# A nanobody against an Hpt domain-containing protein

The target is an Hpt domain-containing protein from Celeribacter sp.

Target sequence: MINISSLKTLENEIGYEDFMEVATLFLSEMDEALEKLPQIKDAPAMGDTLHFLKGASLNLGLTEFSELCISGEHHAKLGQIDAIDSAKIAEVYTASRHCLTDYLSGIGNTD

Starting nanobody, numbered sequentially rather than by an antibody scheme: QVQLVESGGGLVQPGRSLRLSCAASGYPSSLLYMAWYRQAPGKQRELVASIFILGDTDYADSVKGRFTISRDNGKNTVYLQMNSLKPEDTAVYYCNVMFTSYWGQGTQVTVSS

Computed backbone of the complex, before any changes:
């Protein structure tokens, strides 16, 4: 569900406090993008949104979710919005989000 | 309050170069996502280049090989190096951070003889 190595890489690159702030902001931005996703009818706009979600998820180690975003971005670039299952994307995001927030809670309380 | 300060636009001849910069202030940490969009008169705003906090980049097909996006995480600043400029690159260029939230006011780039 999540790749801990990717999370540790990000933390090592920017430091613990920045990592926690960035992870929180990533989740907020992804939440907002996911809320809008079912309403997007313009293929370029859908592609831009899925491109962001792909990059954000890869940086946070959301491996399974990132695969759906990669596939969705590909379909959007071909103008195939109807092939993009936004409900499935949201379902996998919700599960991945829980795993990530649990991880973040764990490292914040390791004392 | 995040504030974005864009610079580097101008009027140049075809084949010349420009370097755009956008500094984000009012934000206490490194920004996850930084991007350049552009909008030519009568056209929709389009993504030109994007860069994430770990340095992964993407480019519009029309600018690949000519434009380079980069960032300085210590300054929350994103750059766009634009080489081999063409009249078709004429547009207002906008800095975007945090995908959904913050946009610059734009800087004009004009490529003309």
């Amino acid at each position: 569900m999540i790749n801990i190595s990717s999370l540790k890489t990000l933390e090592n690159e920017i430091g613990y406090e920045d990592f926690m702030e960035v992870a929180t902001l990533f989740l907020s931005e992804m939440d907002e993008a996911l809320e809008k996703l079912p309403q997007i009818k313009d293929a370029p706009a859908m592609g831009d949104t899925l491109h962001f979600l792909k990059g954000a998820s890869l940086n946070l180690g959301l491996t399974e979710f990132s695969e759906l975003c990669i596939s969705g971005e590909h379909h959007a670039k071909l103008g195939q919005i109807d092939a993009i299952d936004s409900a499935k994307i949201a379902e996998v995001y919700t599960a991945s989000r829980h795993c990530l927030t649990d991880y973040l809670s764990g490292i914040g309380n390791t004392d | 309050q995040v504030q974005l300060v864009e610079s580097g636009g101008g009027l140049v001849q075809p084949g010349r170069s420009l370097r755009l910069s956008c500094a984000a202030s009012g934000y206490p940490s490194s920004l996850l996502y930084m991007a350049w969009y552009r909008q030519a008169p009568g056209k929709q705003r389009e993504l030109v280049a994007s860069i994430f906090i770990l340095g992964d980049t993407d480019y519009a097909d029309s600018v690949k090989g000519r434009f380079t996006i980069s960032r300085d995480n210590g300054k929350n600043t994103v750059y766009l190096q634009m080489n081999s400029l063409k009249p078709e690159d004429t547009a207002v260029y906008y800095c975007n951070v945090m995908f959904t939230s913050y946009w610059g006011q734009g800087t004009q780039v004009t490529v003309s003889s």

All structures and binding outcomes here are computed predictions, not assay results.

## Phe99Lys and Thr100Lys

In the binder's CDR3, Phe99 rests against target Asp48, Thr49 and Phe52, while Thr100 hydrogen-bonds to target Glu29 and Glu32. With both mutated to lysine, predicted binding is weaker than for the starting design, which remains the current lead. Lys99 loses touch with Thr49, and Lys100 gives up the hydrogen bonds and approaches target Lys36. Lost bonds and charge repulsion plausibly contribute.

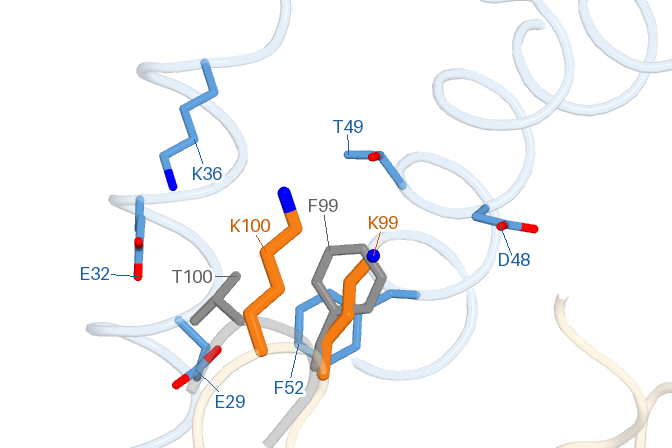
Phe99Lys and Thr100Lys near target Glu29, Lys36 and Phe52, with old side chains gray, new ones orange and target residues blue. Throughout, dashed lines are the polar contacts of just the one model drawn; the text follows the consensus of the predictions, so the two can differ.

## Phe52Trp and Phe99Asp

The binder's own Phe52, in CDR2, lies against target Phe52, Gly55 and Ala56. This variant enlarges it to tryptophan and replaces Phe99, beside target Asp48, with aspartate. It underperforms badly in silico and yields no reliable pose. The larger ring may not fit, or Asp99 may repel Asp48.

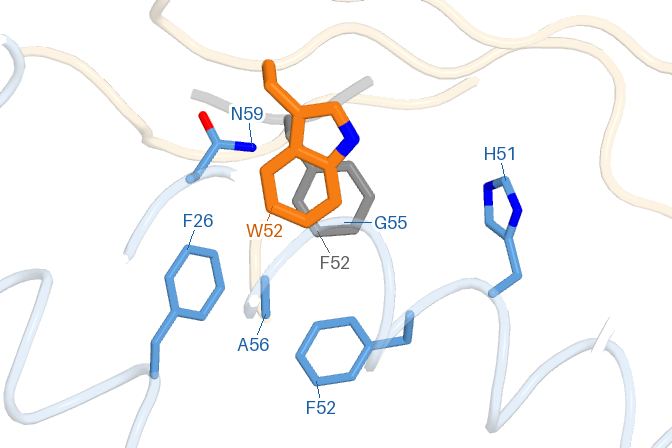
Phe52Trp with target Phe52, Gly55 and Ala56.

## Ser50Glu and Asp56Pro

Both mutations fall in CDR2, where Ser50 hydrogen-bonds to target His51 and Asp56 grazes target Asn59. Predicted binding is much weaker. Glu50 keeps the His51 bond and adds a salt bridge to target Lys54, while Pro56 makes no lasting contact. However, binder Tyr33 and Phe52 both lose contact with target Phe52, and binder Asp58 loses its hydrogen bond to His51. The salt bridge apparently cannot compensate for disturbed aromatic packing.

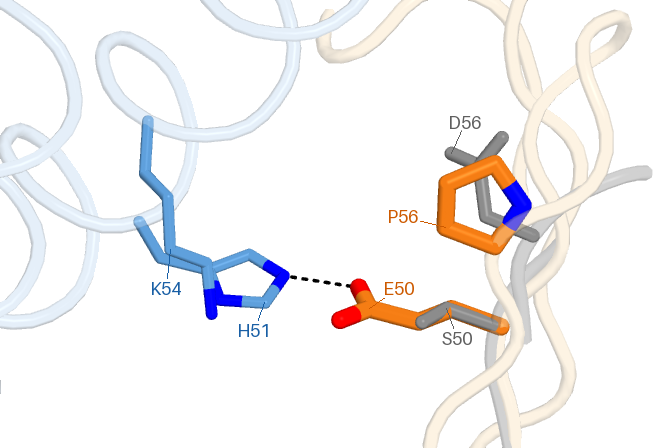
Ser50Glu and Asp56Pro with target His51 and Lys54, the old binder superposed on the new pose.

## Ile53Trp and Phe99Tyr

Ile53 in CDR2 touches target Ile14, and Phe99 sits by target Asp48, Thr49 and Phe52. Enlarging both makes predicted binding far weaker, with no dependable placement of the binder. Tryptophan may crowd the aliphatic contact, though the added hydroxyl at 99 could also interfere.

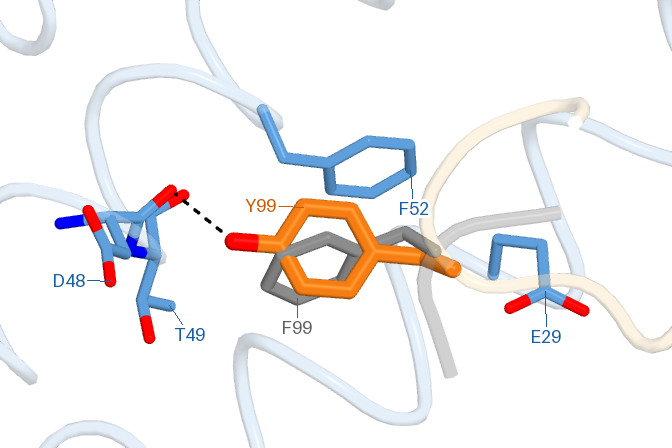
Phe99Tyr with target Asp48, Thr49 and Phe52.

## Pro28Lys and Ser30Ala

In CDR1, Pro28 brushes target Asp18 and Glu21, and Ser30 brushes target Val22. The variant performs about like the current lead in silico and is not kept. Lys28 finds no steady partner despite the nearby acids, and Ala30 stays at the edge of Val22. Such marginal contacts probably contribute little in this pose.

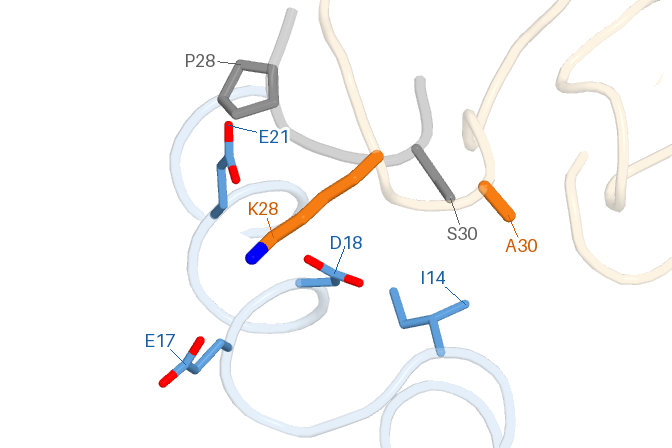
Pro28Lys and Ser30Ala near target Asp18 and Glu21.

## Phe52Ser and Asp58Ser

Binder Phe52 covers target Gly55 and Ala56. Asp58, also in CDR2, hydrogen-bonds to target His51 but lies near the like-charged target Glu73. With serine at both positions, the variant underperforms by a wide margin in silico, and its pose is uncertain. Any relief of repulsion is probably outweighed by removing a ring that fits against small target residues.

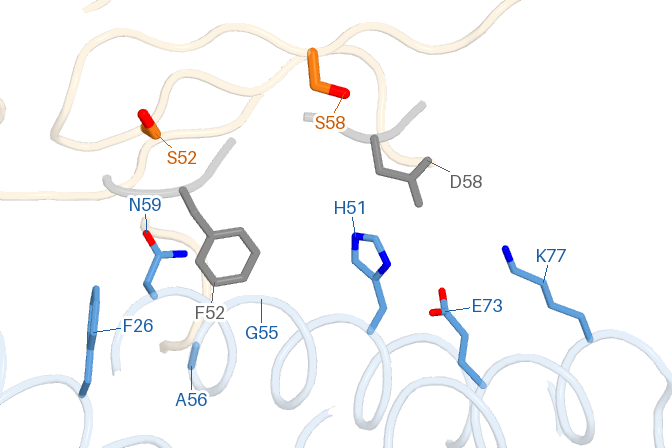
Phe52Ser and Asp58Ser with target His51, Gly55, Ala56 and Glu73.

## Leu32Glu and Tyr33Arg

These CDR1 neighbors meet aromatic rings: Leu32 touches target Phe26, and Tyr33 touches target Phe52. Predicted binding becomes much weaker, and no credible complex emerges. Charged groups are costly to strip of water, which likely makes them poor partners for this nonpolar surface.

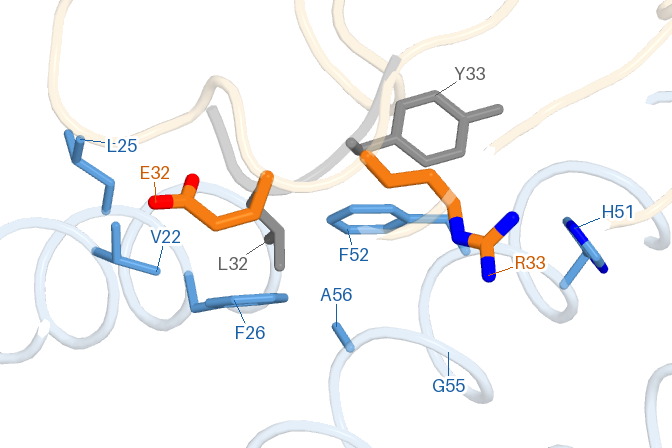
Leu32Glu and Tyr33Arg near target Phe26 and Phe52, overlaid on the earlier pose.

## Phe52Gln and Thr100Gly

This variant replaces the binder ring over target Gly55 and Ala56, along with the threonine bonded to target Glu29 and Glu32. It underperforms severely in silico, without a settled pose. Glutamine lacks a broad nonpolar face, while glycine removes a hydroxyl and may loosen CDR3. Either could be responsible.

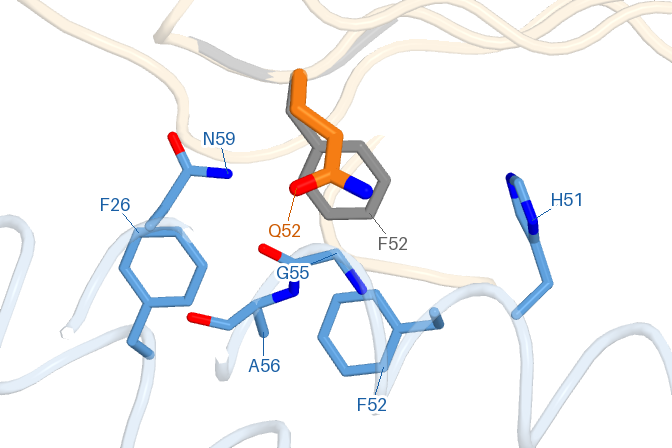
Phe52Gln near target Phe52, Gly55 and Ala56, overlaid on the earlier pose.

## Met98Tyr and Phe99Lys

In CDR3, Met98 lies along target Leu25 and Glu29, next to Phe99 and its contacts with target Asp48, Thr49 and Phe52. Far weaker binding is predicted for the double mutant. Lys99 turns to form salt bridges with target Glu29 and Glu32, Tyr98 only skims the surface, and binder Thr100 loses its backbone bond to Glu29. Neither Tyr98 nor binder Tyr27 rests against Leu25. Ion pairs again seem a poor exchange for close packing.

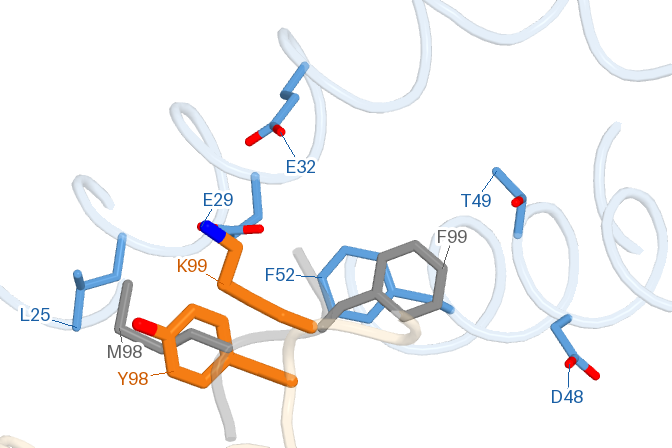
Met98Tyr and Phe99Lys with target Leu25, Glu29, Glu32 and Phe52.

## Asp56Glu and Ser101Asp

Binder Asp56 hardly reaches target Asn59, and Ser101 in CDR3 hydrogen-bonds to target Glu29. The variant outperforms the starting design in silico and becomes the current lead, carrying both mutations forward. The longer Glu56 hydrogen-bonds to Asn59, and Asp101 forms a salt bridge with target Lys36. Binder Ser30 gains hydrogen bonds to target Asp18, while other contacts lapse, including the hydrogen bond from binder Asp58 to target His51. Better reach and charge pairing may both help, but their effects cannot be separated.

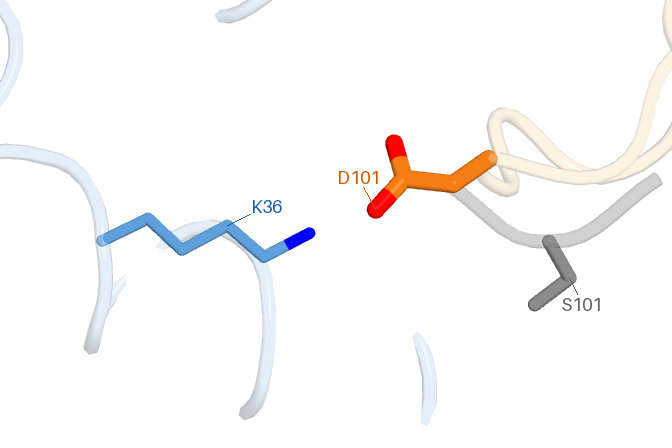
Ser101Asp with target Lys36, the old binder superposed on the new pose.

## Ser50His and Glu56Arg

Binder Ser50 and Glu56 hydrogen-bond to target His51 and Asn59, respectively. Against the current lead, this variant's predicted binding is much weaker, and its position on the target is unresolved. Histidine may be too bulky for the serine's place, while arginine reverses the charge at 56.

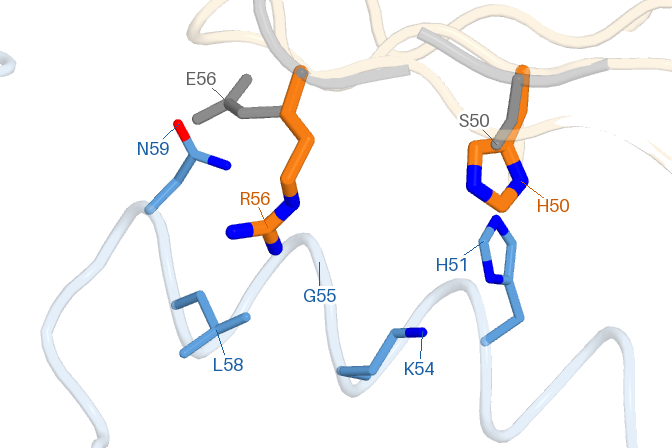
Ser50His and Glu56Arg near target His51, Lys54 and Asn59, overlaid on the earlier pose.

## Ser30Thr and Phe99Asn

Binder Ser30 now bonds to target Asp18 through backbone and side chain, while Phe99 still lies against target Asp48, Thr49 and Phe52. Predicted binding is stronger, and this variant becomes the current lead with both mutations retained. Thr30 preserves the Asp18 bonds. Asn99 hydrogen-bonds to Thr49 while still touching Phe52, and the binder's framework Tyr37 gains a hydrogen bond to Asp48. A compact, neutral amide may suit this partly polar patch better than a ring or a charge, though Thr30 could share the credit.

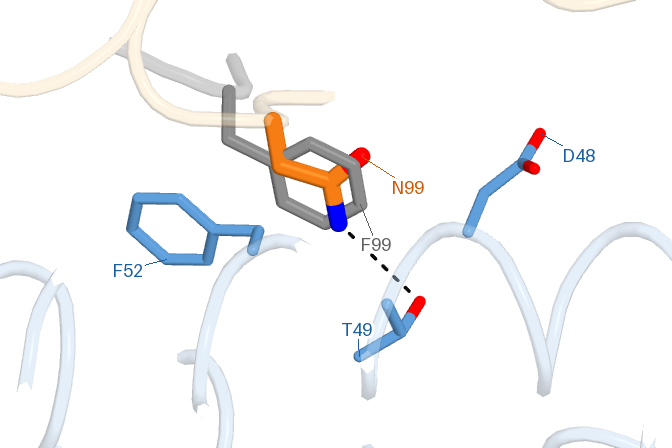
Phe99Asn with target Asp48, Thr49 and Phe52.

## Tyr33Lys and Asp58Arg

In the current lead, Tyr33 contacts target His51 and Phe52, and binder Asp58 also leans on His51. The variant underperforms heavily in silico, leaving no trustworthy pose. Long cationic side chains probably replace the tyrosine's ring contacts poorly and may crowd His51.

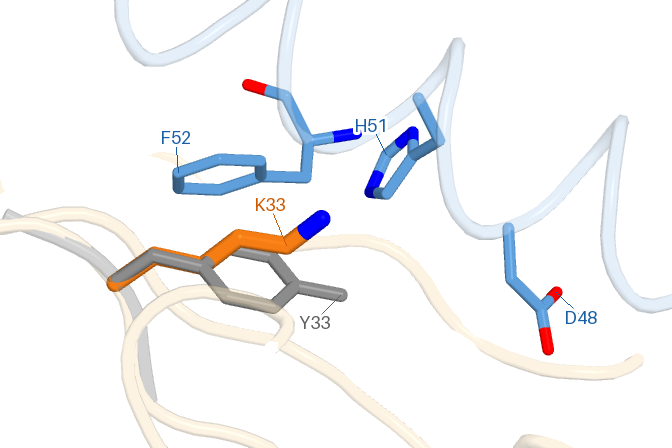
Tyr33Lys near target Asp48, His51 and Phe52, overlaid on the earlier pose.

## Tyr33Gln and Leu54Ile

Here the tyrosine against target His51 and Phe52 becomes a neutral amide, and CDR2's Leu54, which touches target Leu10 and Glu13, becomes its isomer. Predicted binding is again far weaker, with no reliable arrangement. Every replacement of Tyr33 removes the ring, suggesting that it matters, but the altered branching at 54 may also hurt.

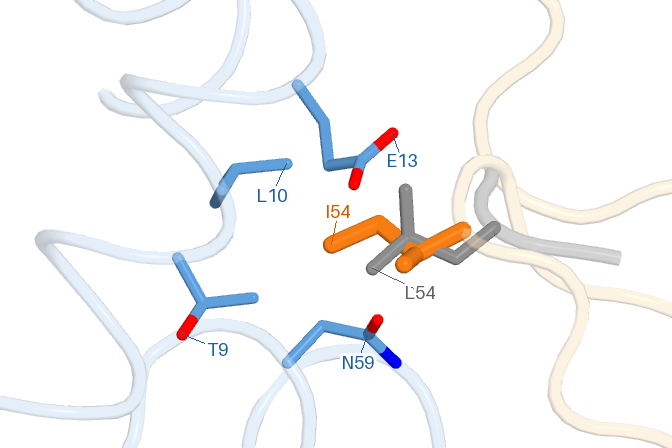
Leu54Ile with target Thr9, Leu10 and Glu13.

## Ile53Thr and Leu54Ile

Binder Ile53 now nestles among target Leu10, Ile14 and Val22, beside Leu54 on target Leu10 and Glu13. This pair of mutations greatly underperforms in silico. Thr53 leaves the hydrophobic cluster and only grazes target Glu13 and Asn59. Ile54 touches target Thr9 and Leu10 and makes a backbone hydrogen bond to Asn59, while binder Thr30 loses its backbone bond to target Asp18. Threonine is likely too small and polar to fill the cluster, although Ile54 is again a possible cause.

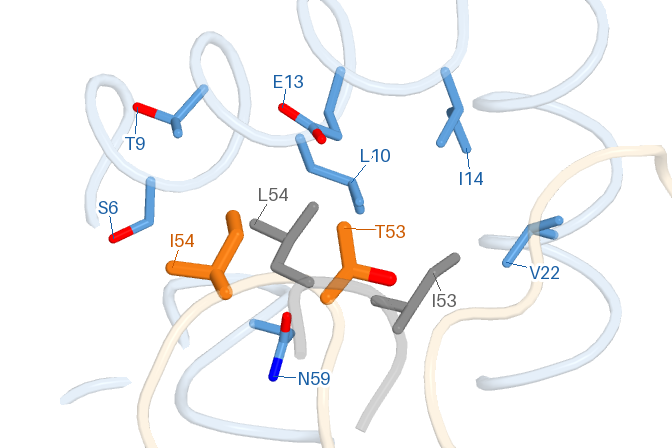
Ile53Thr and Leu54Ile with target Leu10, Glu13, Ile14, Val22 and Asn59.

## Leu31Met and Ile53Arg

Leu31 in CDR1 has only a glancing contact with target Leu25, whereas Ile53 engages target Leu10, Ile14 and Val22. Much weaker binding is predicted, and the pose cannot be trusted. Arginine is the likelier cause, since it brings a long, charged side chain to an aliphatic site.

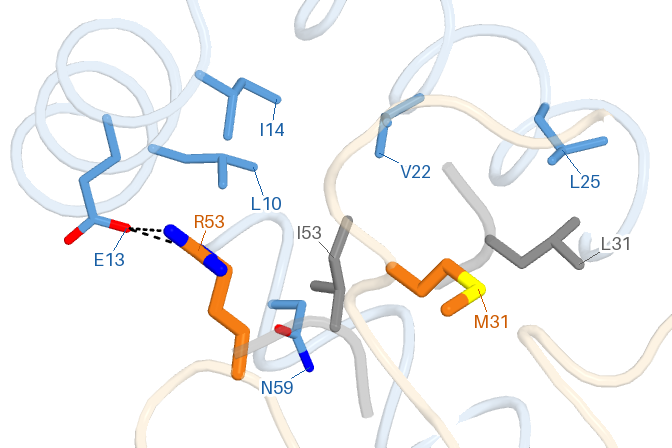
Leu31Met and Ile53Arg with target Leu10, Ile14, Val22 and Leu25.

## Ser29His and Phe52Gln

Ser29 in CDR1 sits against target Glu21 and Val22, and binder Phe52 against target Phe52, Gly55 and Ala56. The variant underperforms sharply in silico and has no well-defined pose. Histidine may crowd its neighbors, but Gln52 has now fared similarly with different partners, which points toward the missing phenyl ring.

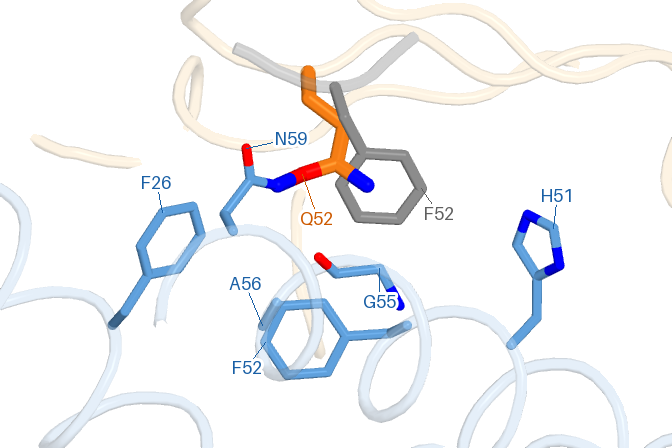
Phe52Gln with target Phe52, Gly55 and Ala56.

## Tyr27His and Ser50Phe

Tyr27 in CDR1 by now only skirts target Leu25, while Ser50 keeps its hydrogen bond to target His51. Predicted binding is far weaker, with no convincing complex. Phenylalanine cannot make that bond, and like glutamate and histidine it is larger than serine, so limited room at 50 is a plausible common explanation.

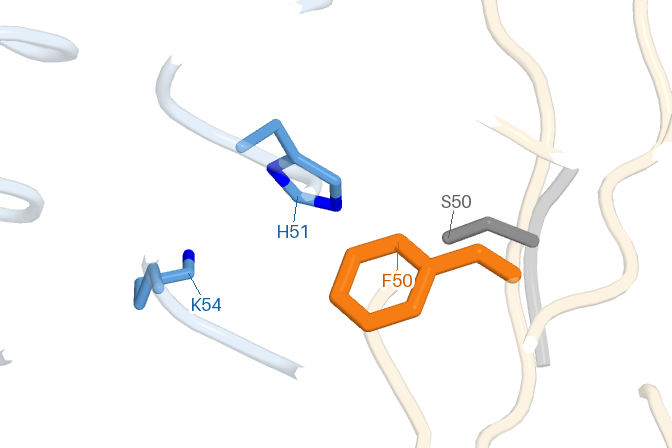
Ser50Phe with target His51 and Lys54.

## What the target wants from a binder

The best design carries Ser30Thr, Asp56Glu, Phe99Asn and Ser101Asp. Its predicted binding is much stronger than that of the starting nanobody, and its interface is modelled with confidence.

Final sequence: QVQLVESGGGLVQPGRSLRLSCAASGYPSTLLYMAWYRQAPGKQRELVASIFILGETDYADSVKGRFTISRDNGKNTVYLQMNSLKPEDTAVYYCNVMNTDYWGQGTQVTVSS

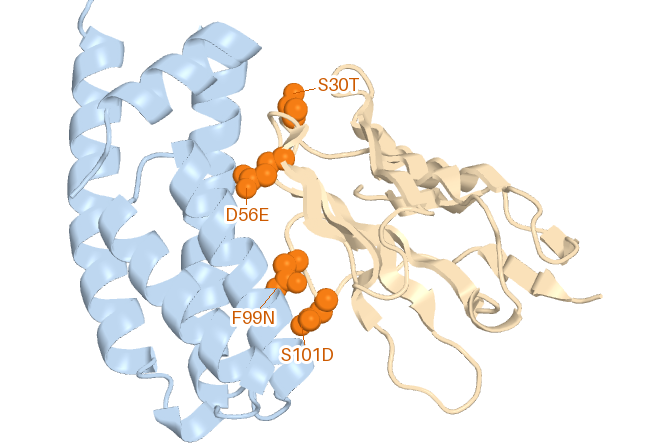
The final complex, with the target pale blue, the binder pale orange and side chains that differ from the start as orange spheres.

The predictions favor a closely fitted nonpolar center, although mutations always come in pairs and single-position preferences remain inferences. Binder Phe52 and Tyr33 supply rings for the target surface formed by His51, Phe52, Gly55 and Ala56. Binder Ile53 and Leu54 supply aliphatic side chains around target Leu10, with Ile53 also reaching Ile14 and Val22. Binder Leu32 covers target Val22, Phe26 and Leu60, and binder Met98 spans target Leu25, Glu29 and Phe52.

Around this center, the predictions favor compact polar groups with specific partners. The binder's Ser50 bonds to target His51, its Thr30 to target Asp18, and its Asn99 to target Thr49, while its Asp101 pairs with target Lys36. Framework Tyr37 and Gln44 add hydrogen bonds to target Asp48 and Asp42. Glu56 is retained, but its bond to target Asn59 is not among the final design's main contacts.

The predictions disfavor charged or polar replacements at binder positions 32, 33, 52 and 53, extra bulk at 50, 52 and 53, and a charge at 99. Even the conservative Leu54Ile appears only in variants that underperform in silico. A new salt bridge looks useful only when the central packing largely survives it.